# Binder changes at the surface of nucleoid-associated protein GH723_16650

The target was nucleoid-associated protein GH723_16650 from Iamiaceae.

Target sequence: MTDPNGPSGFDLGGLLEQAQQMQQQLMAAQAEAAATVVEGSAGGGAVKVEVTGGLDFRTVQIDPSVIDPEDPSLLEDLVLAALHDAMAQVNEMQQGAVGGLDLGALGGGLPGGGAQGELGGLFGEGD

Starting minibinder sequence: SSPYRRRLVRDLLTQIGDEADAIGSLVRERPGELSAEQRAALKQDLEDLKARVERIGRRTGEPKAAEVLAIIDAAIAVVDKVTAALQ

This is the structural model for those sequences.
């Protein structure tokens, strides 16, 4: 038990007020991150995807030179890599918004995985 | 062009390698912050990346695929080592 009147005592009322203000700031930062658009890319920009922190995918740009009807696998790989990068950007943005956990690499680049589903619940709470 | 496509494949492989290295670094640097379920999910993500690099290597013959496979295998080994240490 600390001495609240001592020279080194803690101000519990001030600490509670600071904790409440921090929680409000975190909620606001999460809401802003959910609306913020980031870009994922692959192949040096050959495929680009825009997504919000709330996982609303907005645009896809594909360089026509990677479109080959005889070899669609290159485009498929580039799209998936761009989606993985987009999810990594979302996770880094959520980390910068103090979303509570440094999970940017845990599932941010791999959509549809079990890790993404678990982390999606954590990041979706800030809508 | 063929040189442009080879560059795209190398850039793609580099990007996958960076993703795998980031996963390995997270697990090495913050082992106590991850649950066993989270480490298992990360390992599955690495296995999925490995399968993709193997397919790219078979289709393209690109030598960089072997380098990226080594990066992924190193990241998987980090996950296994950390998991064993926490048991």
């Amino acid at each position: 038990m600390t001495d609240p009147n001592g020279p080194s005592g803690f101000d519990l009322g001030g600490l509670l007020e600071q904790a409440q203000q921090m929680q409000q700031q975190l909620m606001a930062a999460q809401a802003e991150a959910a609306a913020t658009v980031v870009e994922g890319s692959a192949g040096g920009g050959a495929v680009k995807v825009e997504v919000t922190g709330g996982l609303d995918f907005r645009t896809v740009q594909i360089d026509p030179s990677v479109i080959d009807p005889e070899d669609p696998s290159l485009l498929e790989d580039l799209v998936l890599a761009a989606l993985h990068d987009a999810m990594a950007q979302v996770n880094e943005m959520q980390q910068g918004a103090v979303g509570g956990l440094d999970l940017g690499a845990l599932g941010g680049g791999l959509p549809g995985g079990g890790a993404q589903g678990e982390l999606g619940g954590l990041f979706g709470e800030g809508d | 062009s063929s040189p442009y496509r080879r560059r795209l494949v190398r850039d793609l492989l580099t990007q996958i390698g960076d993703e795998a290295d980031a996963i390995g670094s997270l697990v090495r640097e913050r082992p106590g912050e991850l649950s066993a379920e989270q480490r298992a999910a990360l390992k599955q993500d690495l296995e999925d990346l490995k399968a993709r690099v193997e397919r790219i290597g078979r289709r393209t013959g690109e030598p960089k695929a072997a380098e990226v496979l080594a990066i992924i295998d190193a990241a998987i080994a980090v996950v296994d080592k950390v998991t064993a240490a926490l048991q």

All structures and binding effects described here were computational predictions, with no experimental measurement behind them.

## The two binder helices and the target's central surface

With the starting design as the baseline, a mutant carrying valine in place of both Leu12 and Glu19, and isoleucine in place of Arg52, greatly lowered predicted affinity. In the binder's first helix, Leu12 had packed against target Asp77 and Leu78, and Glu19 had hydrogen-bonded to target His84. Arg52, in the second helix, had touched target Leu80 and bonded to the backbone of Asp77. The mutant could not be placed reliably on the target, and no single change could be blamed.

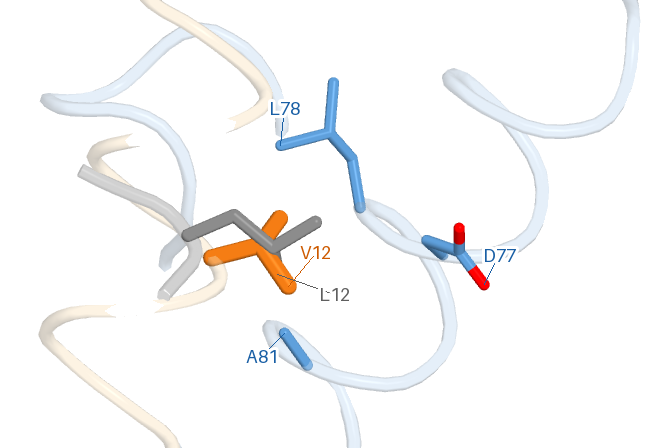
Valine (orange) in place of binder Leu12 (gray), laid onto the earlier pose beside target Asp77, Leu78 and Ala81 (blue). Throughout, dashed lines are the polar contacts of just the one model drawn; some don't hold up in repeat predictions, and the text doesn't count them.

The model indicated essentially unaltered binding for valine in place of Ala22 with lysine in place of Leu26. Although the binder moved somewhat, neither first-helix position made a lasting target contact before or after. The starting sequence remained the working design.

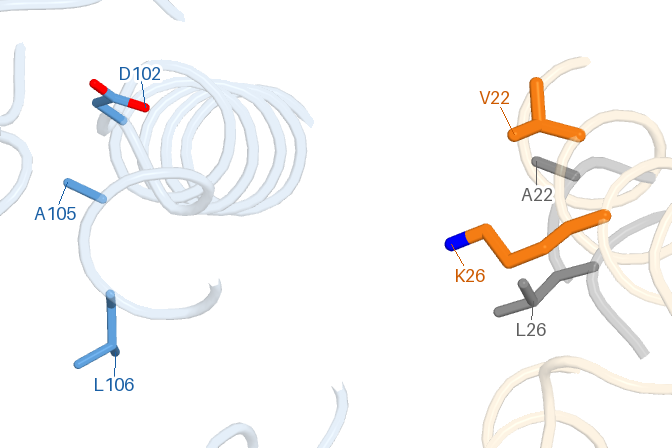
Valine in place of binder Ala22 and lysine in place of Leu26, with target Asp102, Ala105 and Leu106.

When isoleucine was put in place of Asp45, in the second helix, predicted affinity fell. The aspartate had no stable target contact, and the mutant had no dependable binding geometry, so the contacts did not explain the loss.

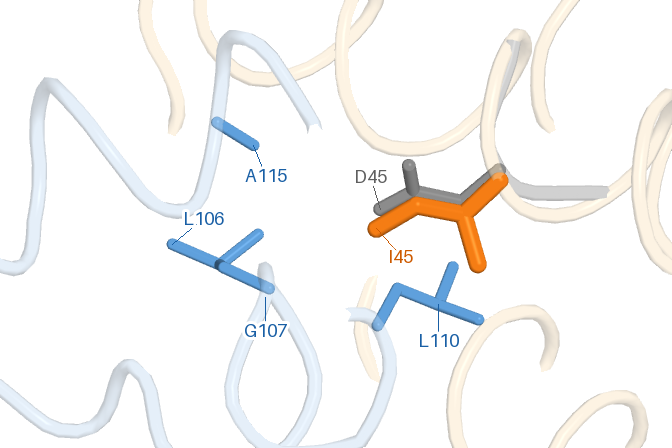
Isoleucine in place of binder Asp45, laid onto the earlier pose with target Leu106, Leu110 and Ala115.

Against the target, the mutant with isoleucine in place of Leu8, alanine in place of Asp11 and arginine in place of Gln38 was predicted to outperform the working design, and it took over that role. Binder Leu8 had touched target Gly43 and Val66, whereas Ile8, in a shifted pose, met Ala46, Val66 and Leu78. Binder Val9 also gained a contact with target Leu74. Ala11 rested on target Gly43 as the aspartate had, and position 38, in the second helix, remained without a steady partner. Better nonpolar packing was a plausible cause, although the three changes were not separated.

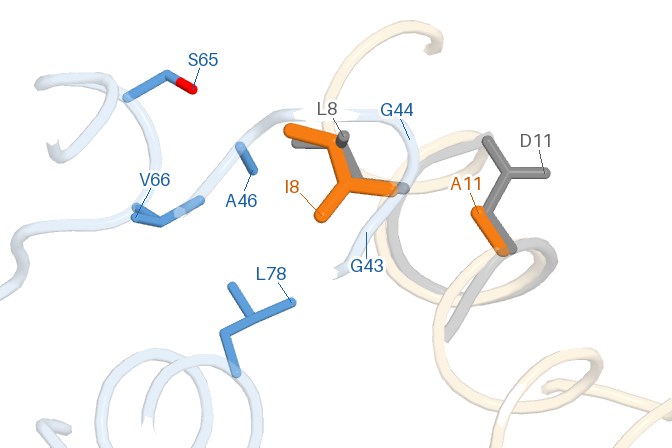
Isoleucine in place of binder Leu8 and alanine in place of Asp11, with the old binder laid onto the new pose near target Gly43, Ala46, Val66 and Leu78.

## Flanking positions and the nonpolar patch

With phenylalanine in place of Ile23 and isoleucine in place of Arg52, the binder's hold was predicted to loosen. Binder Arg52 had been lying against target Leu80, but Ile52 met target Leu16, Ala19 and Gln20 in a different pose altogether. First-helix position 23, previously unengaged, now touched target Phe10. The added hydrophobic surface may have encouraged this alternative arrangement, and neither change was kept.

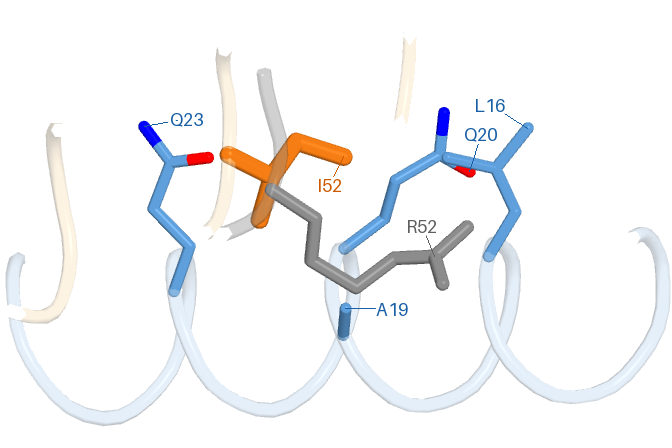
Isoleucine in place of binder Arg52, with the old binder laid onto the new pose near target Leu16, Ala19 and Gln20.

A mutant with glutamate in place of Arg5 and isoleucine in place of Leu26 likely ranked below the working design. Near the start of the first helix, Arg5 had hydrogen-bonded to the backbone of target Ser65 and packed against Leu74; glutamate lost the bond and only grazed the leucine. Binder position 26 lost a marginal contact with target Gln116, while Ala22 gained one with target Leu119. The arginine may have mattered because it can donate a hydrogen bond, which a carboxylate cannot.

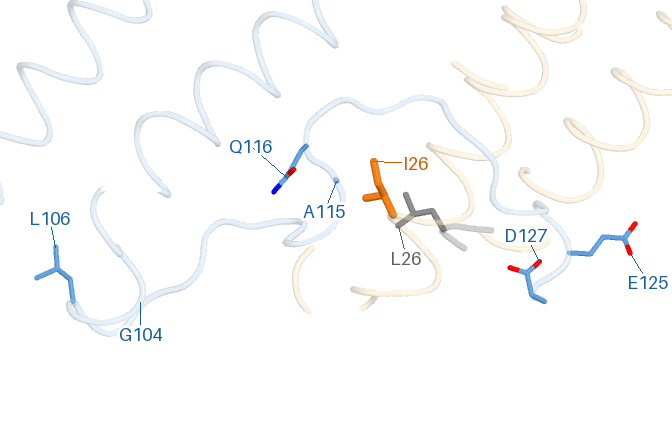
Isoleucine in place of binder Leu26, with target Leu106, Ala115 and Gln116.

Relative to the working design, threonine in place of Val9 with phenylalanine in place of Ala11 lowered predicted affinity. Threonine resembles valine in shape but is more polar, and it retained little of the packing against target Leu74. Binder Phe11 covered target Gly44 as well as Gly43. Either weaker nonpolar contact or an awkwardly large ring against this glycine loop could have been responsible.

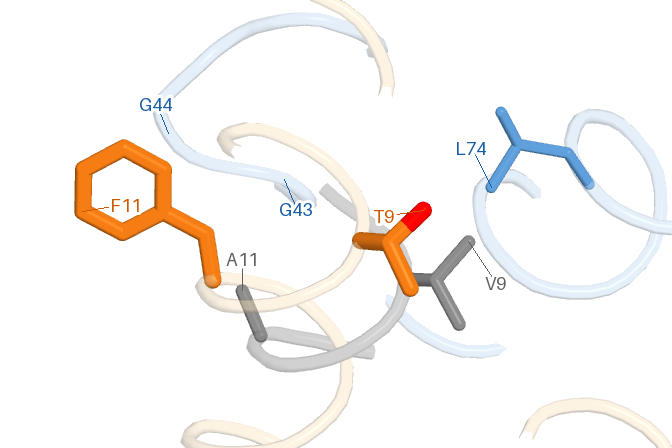
Phenylalanine in place of binder Ala11 and threonine in place of Val9, with target Gly43, Gly44 and Leu74.

For isoleucine in place of Asp45, now made in the current working design, the model indicated about the same binding. The pose shifted, but neither side chain engaged the target consistently. The change had offered no predicted benefit in either background and was left out.

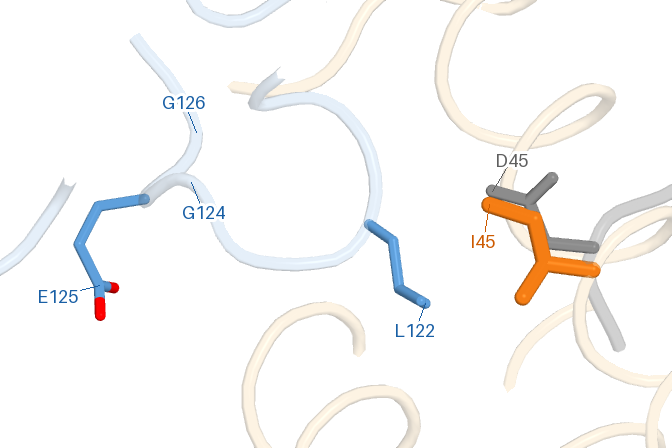
Isoleucine in place of binder Asp45, with target Leu122, Gly124, Glu125 and Gly126.

When the binder received threonine in place of Ile8, lysine in place of Val9 and leucine in place of Arg52, predicted affinity fell steeply. Binder position 8 lost target Ala46, Val66 and Leu78 and found no regular partner. In a different pose, Lys9 lay against target Met22 instead of Leu74, and Leu52 against target Ala19 and Gln20 instead of Leu80. Polar side chains probably suited the nonpolar patch poorly, though the binder had also relocated in the earlier mutant with isoleucine at position 52.

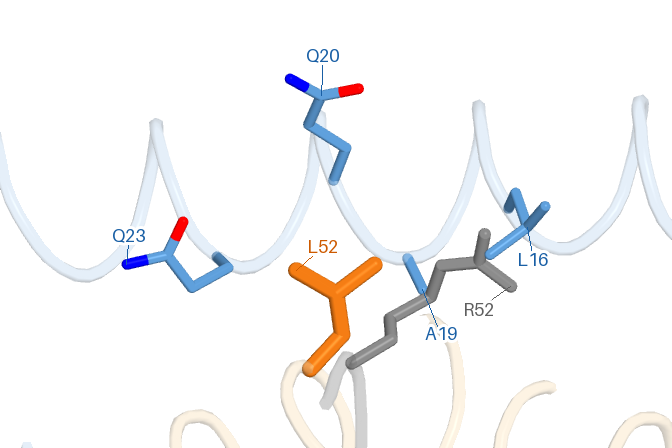
Leucine in place of binder Arg52, with the old binder laid onto the new pose near target Leu16, Ala19 and Gln20.

## The first helix and the region around target Asp63

The mutant with arginine in place of Tyr4 was predicted to perform better against the target, and it became the working design. Near the binder's amino terminus, tyrosine had hydrogen-bonded to target Asp63 and rested on Ser65. Arginine formed a salt bridge with Asp63 as the pose adjusted. Because this change was made alone, the gain could be assigned to it, most plausibly through charge pairing with the acidic loop residue.

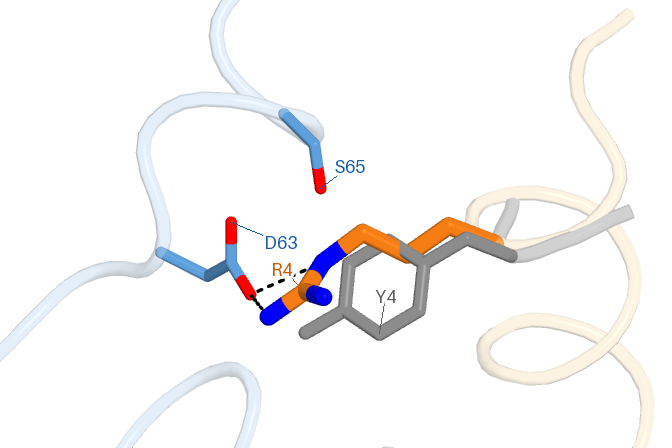
Arginine in place of binder Tyr4, with target Asp63 and Ser65.

With tryptophan in place of Arg5 and serine in place of Glu19, the modelled hold on the target loosened markedly. Binder Arg5 had packed against target Leu74, while Glu19 by now only brushed target His84. The mutant adopted another pose, in which Trp5 grazed the target's Leu12 and Ser19 hydrogen-bonded to target Gln23. This again suggested a role for Arg5, although it had not been replaced on its own.

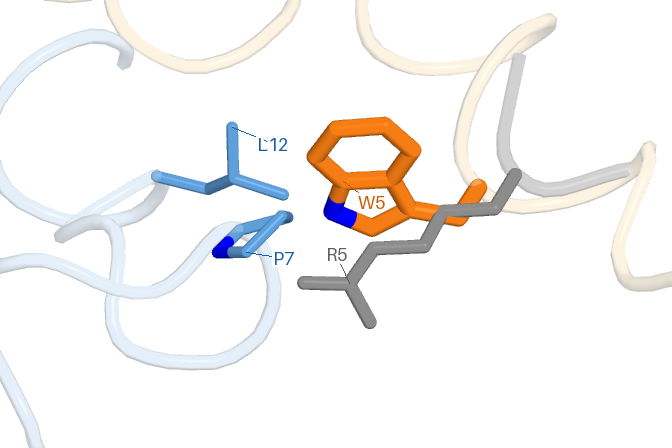
Tryptophan in place of binder Arg5, with the old binder laid onto the new pose near target Pro7 and Leu12.

With tryptophan in place of Ile8, the binder likely ranked far below the working design. The larger side chain kept target Ala46 and Val66, touched Gly43 and hydrogen-bonded to Ser65, but it lost Leu78. As the pose shifted, binder Arg4 gave up its salt bridge to target Asp63 and lay against Ser65, while binder Arg52 bonded to target His84. The indole was probably too bulky for a site that had accommodated leucine and isoleucine, and the new hydrogen bonds did not compensate.

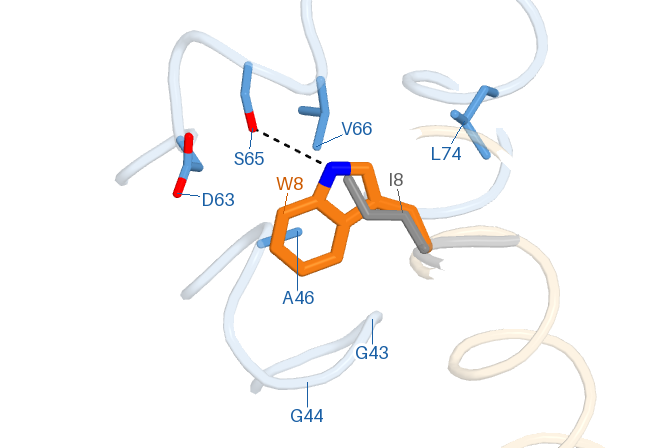
Tryptophan in place of binder Ile8, with the old binder laid onto the new pose near target Gly43, Ala46, Asp63, Ser65 and Val66.

Taking the working design as the baseline, valine in place of Leu12 sharply lowered predicted affinity. Leucine had spanned target Asp77 and Leu78, whereas the shorter valine reached only Leu78. The binder shifted, gaining a hydrogen bond from Arg4 to target Ser65 but losing the packing of Val9 on target Leu74. Leucine's reach therefore appeared to help seat the helix, and its loss may also have contributed to the earlier triple mutant containing Val12.

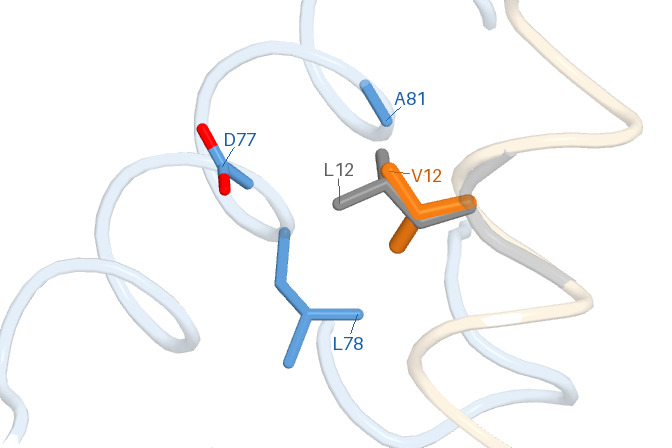
Valine in place of binder Leu12, with the old binder laid onto the new pose near target Asp77, Leu78 and Ala81.

## The second helix and the polar contacts

The model indicated improved binding for threonine in place of Leu49 with lysine in place of Arg59, and both changes entered the working design. Position 49 had no persistent target contact in either form. Binder Lys59 preserved arginine's salt bridge to target Asp71 and hydrogen bond to Ser73, without the additional packing on that serine. The pose moved, but the contacts did not account for the gain or show which change produced it.

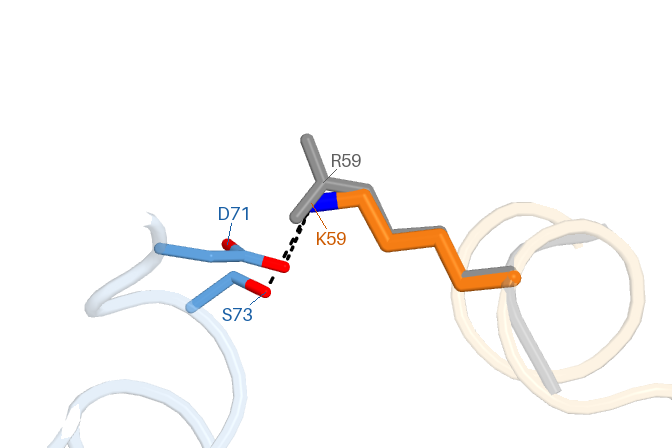
Lysine in place of binder Arg59, with the old binder laid onto the new pose near target Asp71 and Ser73.

When leucine was put in place of Gln15, glutamate in place of Arg38 and histidine in place of Lys59, predicted affinity dropped severely. In the first helix, Gln15 had hydrogen-bonded to the backbones of target Ser41, Gly43 and Ala81 and packed on Ala42. Binder Arg38 had by this stage come to lie against target Ala115 and Gln116, bonding to the Ala115 backbone, and Lys59 had engaged target Asp71 and Ser73. No reliable pose emerged. Leucine cannot reproduce an amide's hydrogen bonds, glutamate reverses arginine's charge and histidine is mostly neutral, so any of the changes could have contributed.

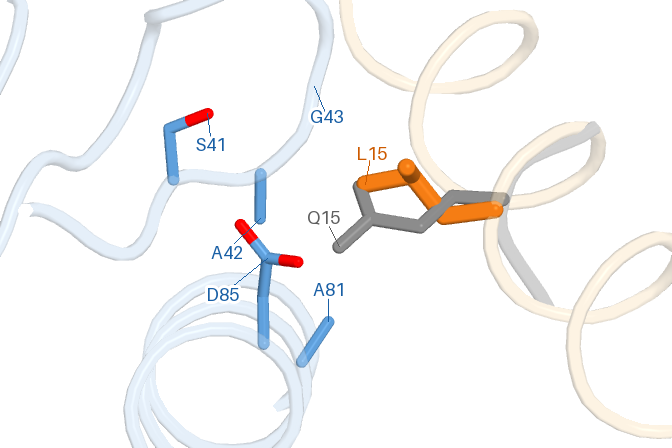
Leucine in place of binder Gln15, laid onto the earlier pose with target Ser41, Ala42, Gly43 and Ala81.

Against the target, the mutant with valine in place of Glu19, tyrosine in place of Arg52 and leucine in place of Ile56 was predicted to perform far worse than the working design. Binder Glu19 had made only slight contact with target His84, while Arg52 and Ile56 had packed against target Leu80 and Asp77, respectively. The mutant's placement was too uncertain to assign new contacts. Every replacement of Arg52 had accompanied a predicted loss, but always alongside other changes.

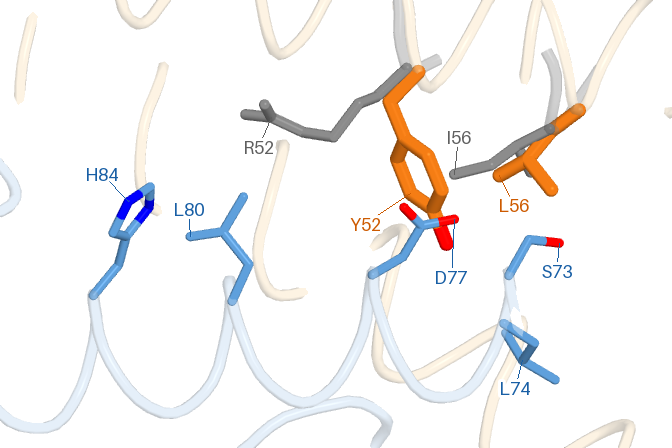
Tyrosine in place of binder Arg52 and leucine in place of Ile56, laid onto the earlier pose with target Asp77, Leu80 and His84.

With histidine in place of Arg55, the binder's hold was expected to loosen. This second-helix arginine had formed a salt bridge with target Asp77, whereas histidine merely skimmed target Ser73. Binder Lys59 also lost its hydrogen bond to that serine as the pose shifted. A long, positively charged side chain appeared to suit the site better, and Arg55 was retained.

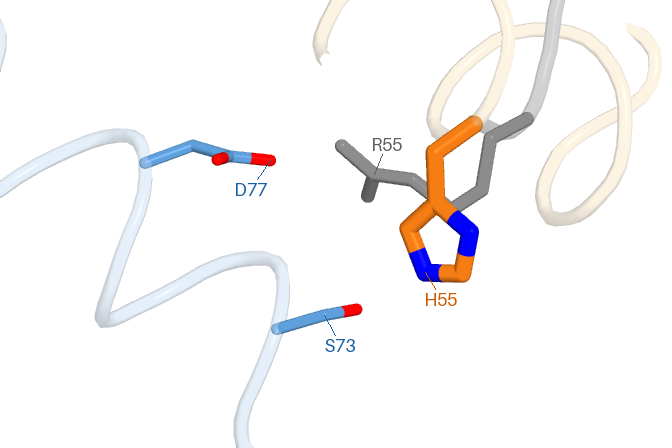
Histidine in place of binder Arg55, with target Ser73 and Asp77.

## What the predictions favored

The best design carried Arg4, Ile8, Ala11, Arg38, Thr49 and Lys59 as its changes. It was predicted to bind far better than the starting design, with a confidently modelled interface.

Final sequence: SSPRRRRIVRALLTQIGDEADAIGSLVRERPGELSAERRAALKQDLEDTKARVERIGRKTGEPKAAEVLAIIDAAIAVVDKVTAALQ

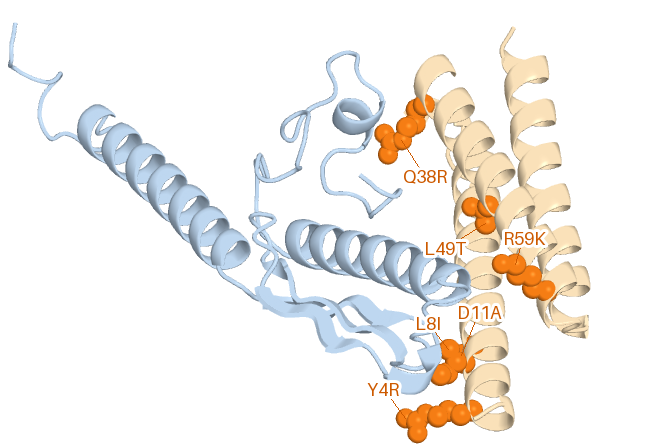
The whole final complex, with the target in pale blue, the binder in pale orange and the side chains that differ from the start as orange spheres.

On the binder's first helix, the predictions favored medium-sized aliphatic side chains: Ile8 against target Ala46, Val66 and Leu78, Val9 against target Leu74, and Leu12 across target Asp77 and Leu78. Beside them, a small Ala11 lay on target Gly43, and the amide of Gln15 bonded to the backbones of target Ser41, Gly43 and Ala81.

Around this core, the predictions favored long, positive side chains facing the target's acids, with binder Arg4 at Asp63, Arg55 at Asp77 and Lys59 at Asp71. Binder Arg5 at target Ser65 and Leu74, Arg38 at target Ala115 and Gln116, Arg52 at target Leu80 and Ile56 at target Asp77 completed the interface, although their separate contributions were unresolved.

The clearest changes to avoid, each predicted to weaken binding on its own, were tryptophan at binder position 8, valine at 12 and histidine at 55. Less certainly, because they came in combinations, the predictions also disfavored polar residues at 8 and 9, a large ring at 11, and the loss of Arg5, Gln15 or Arg52.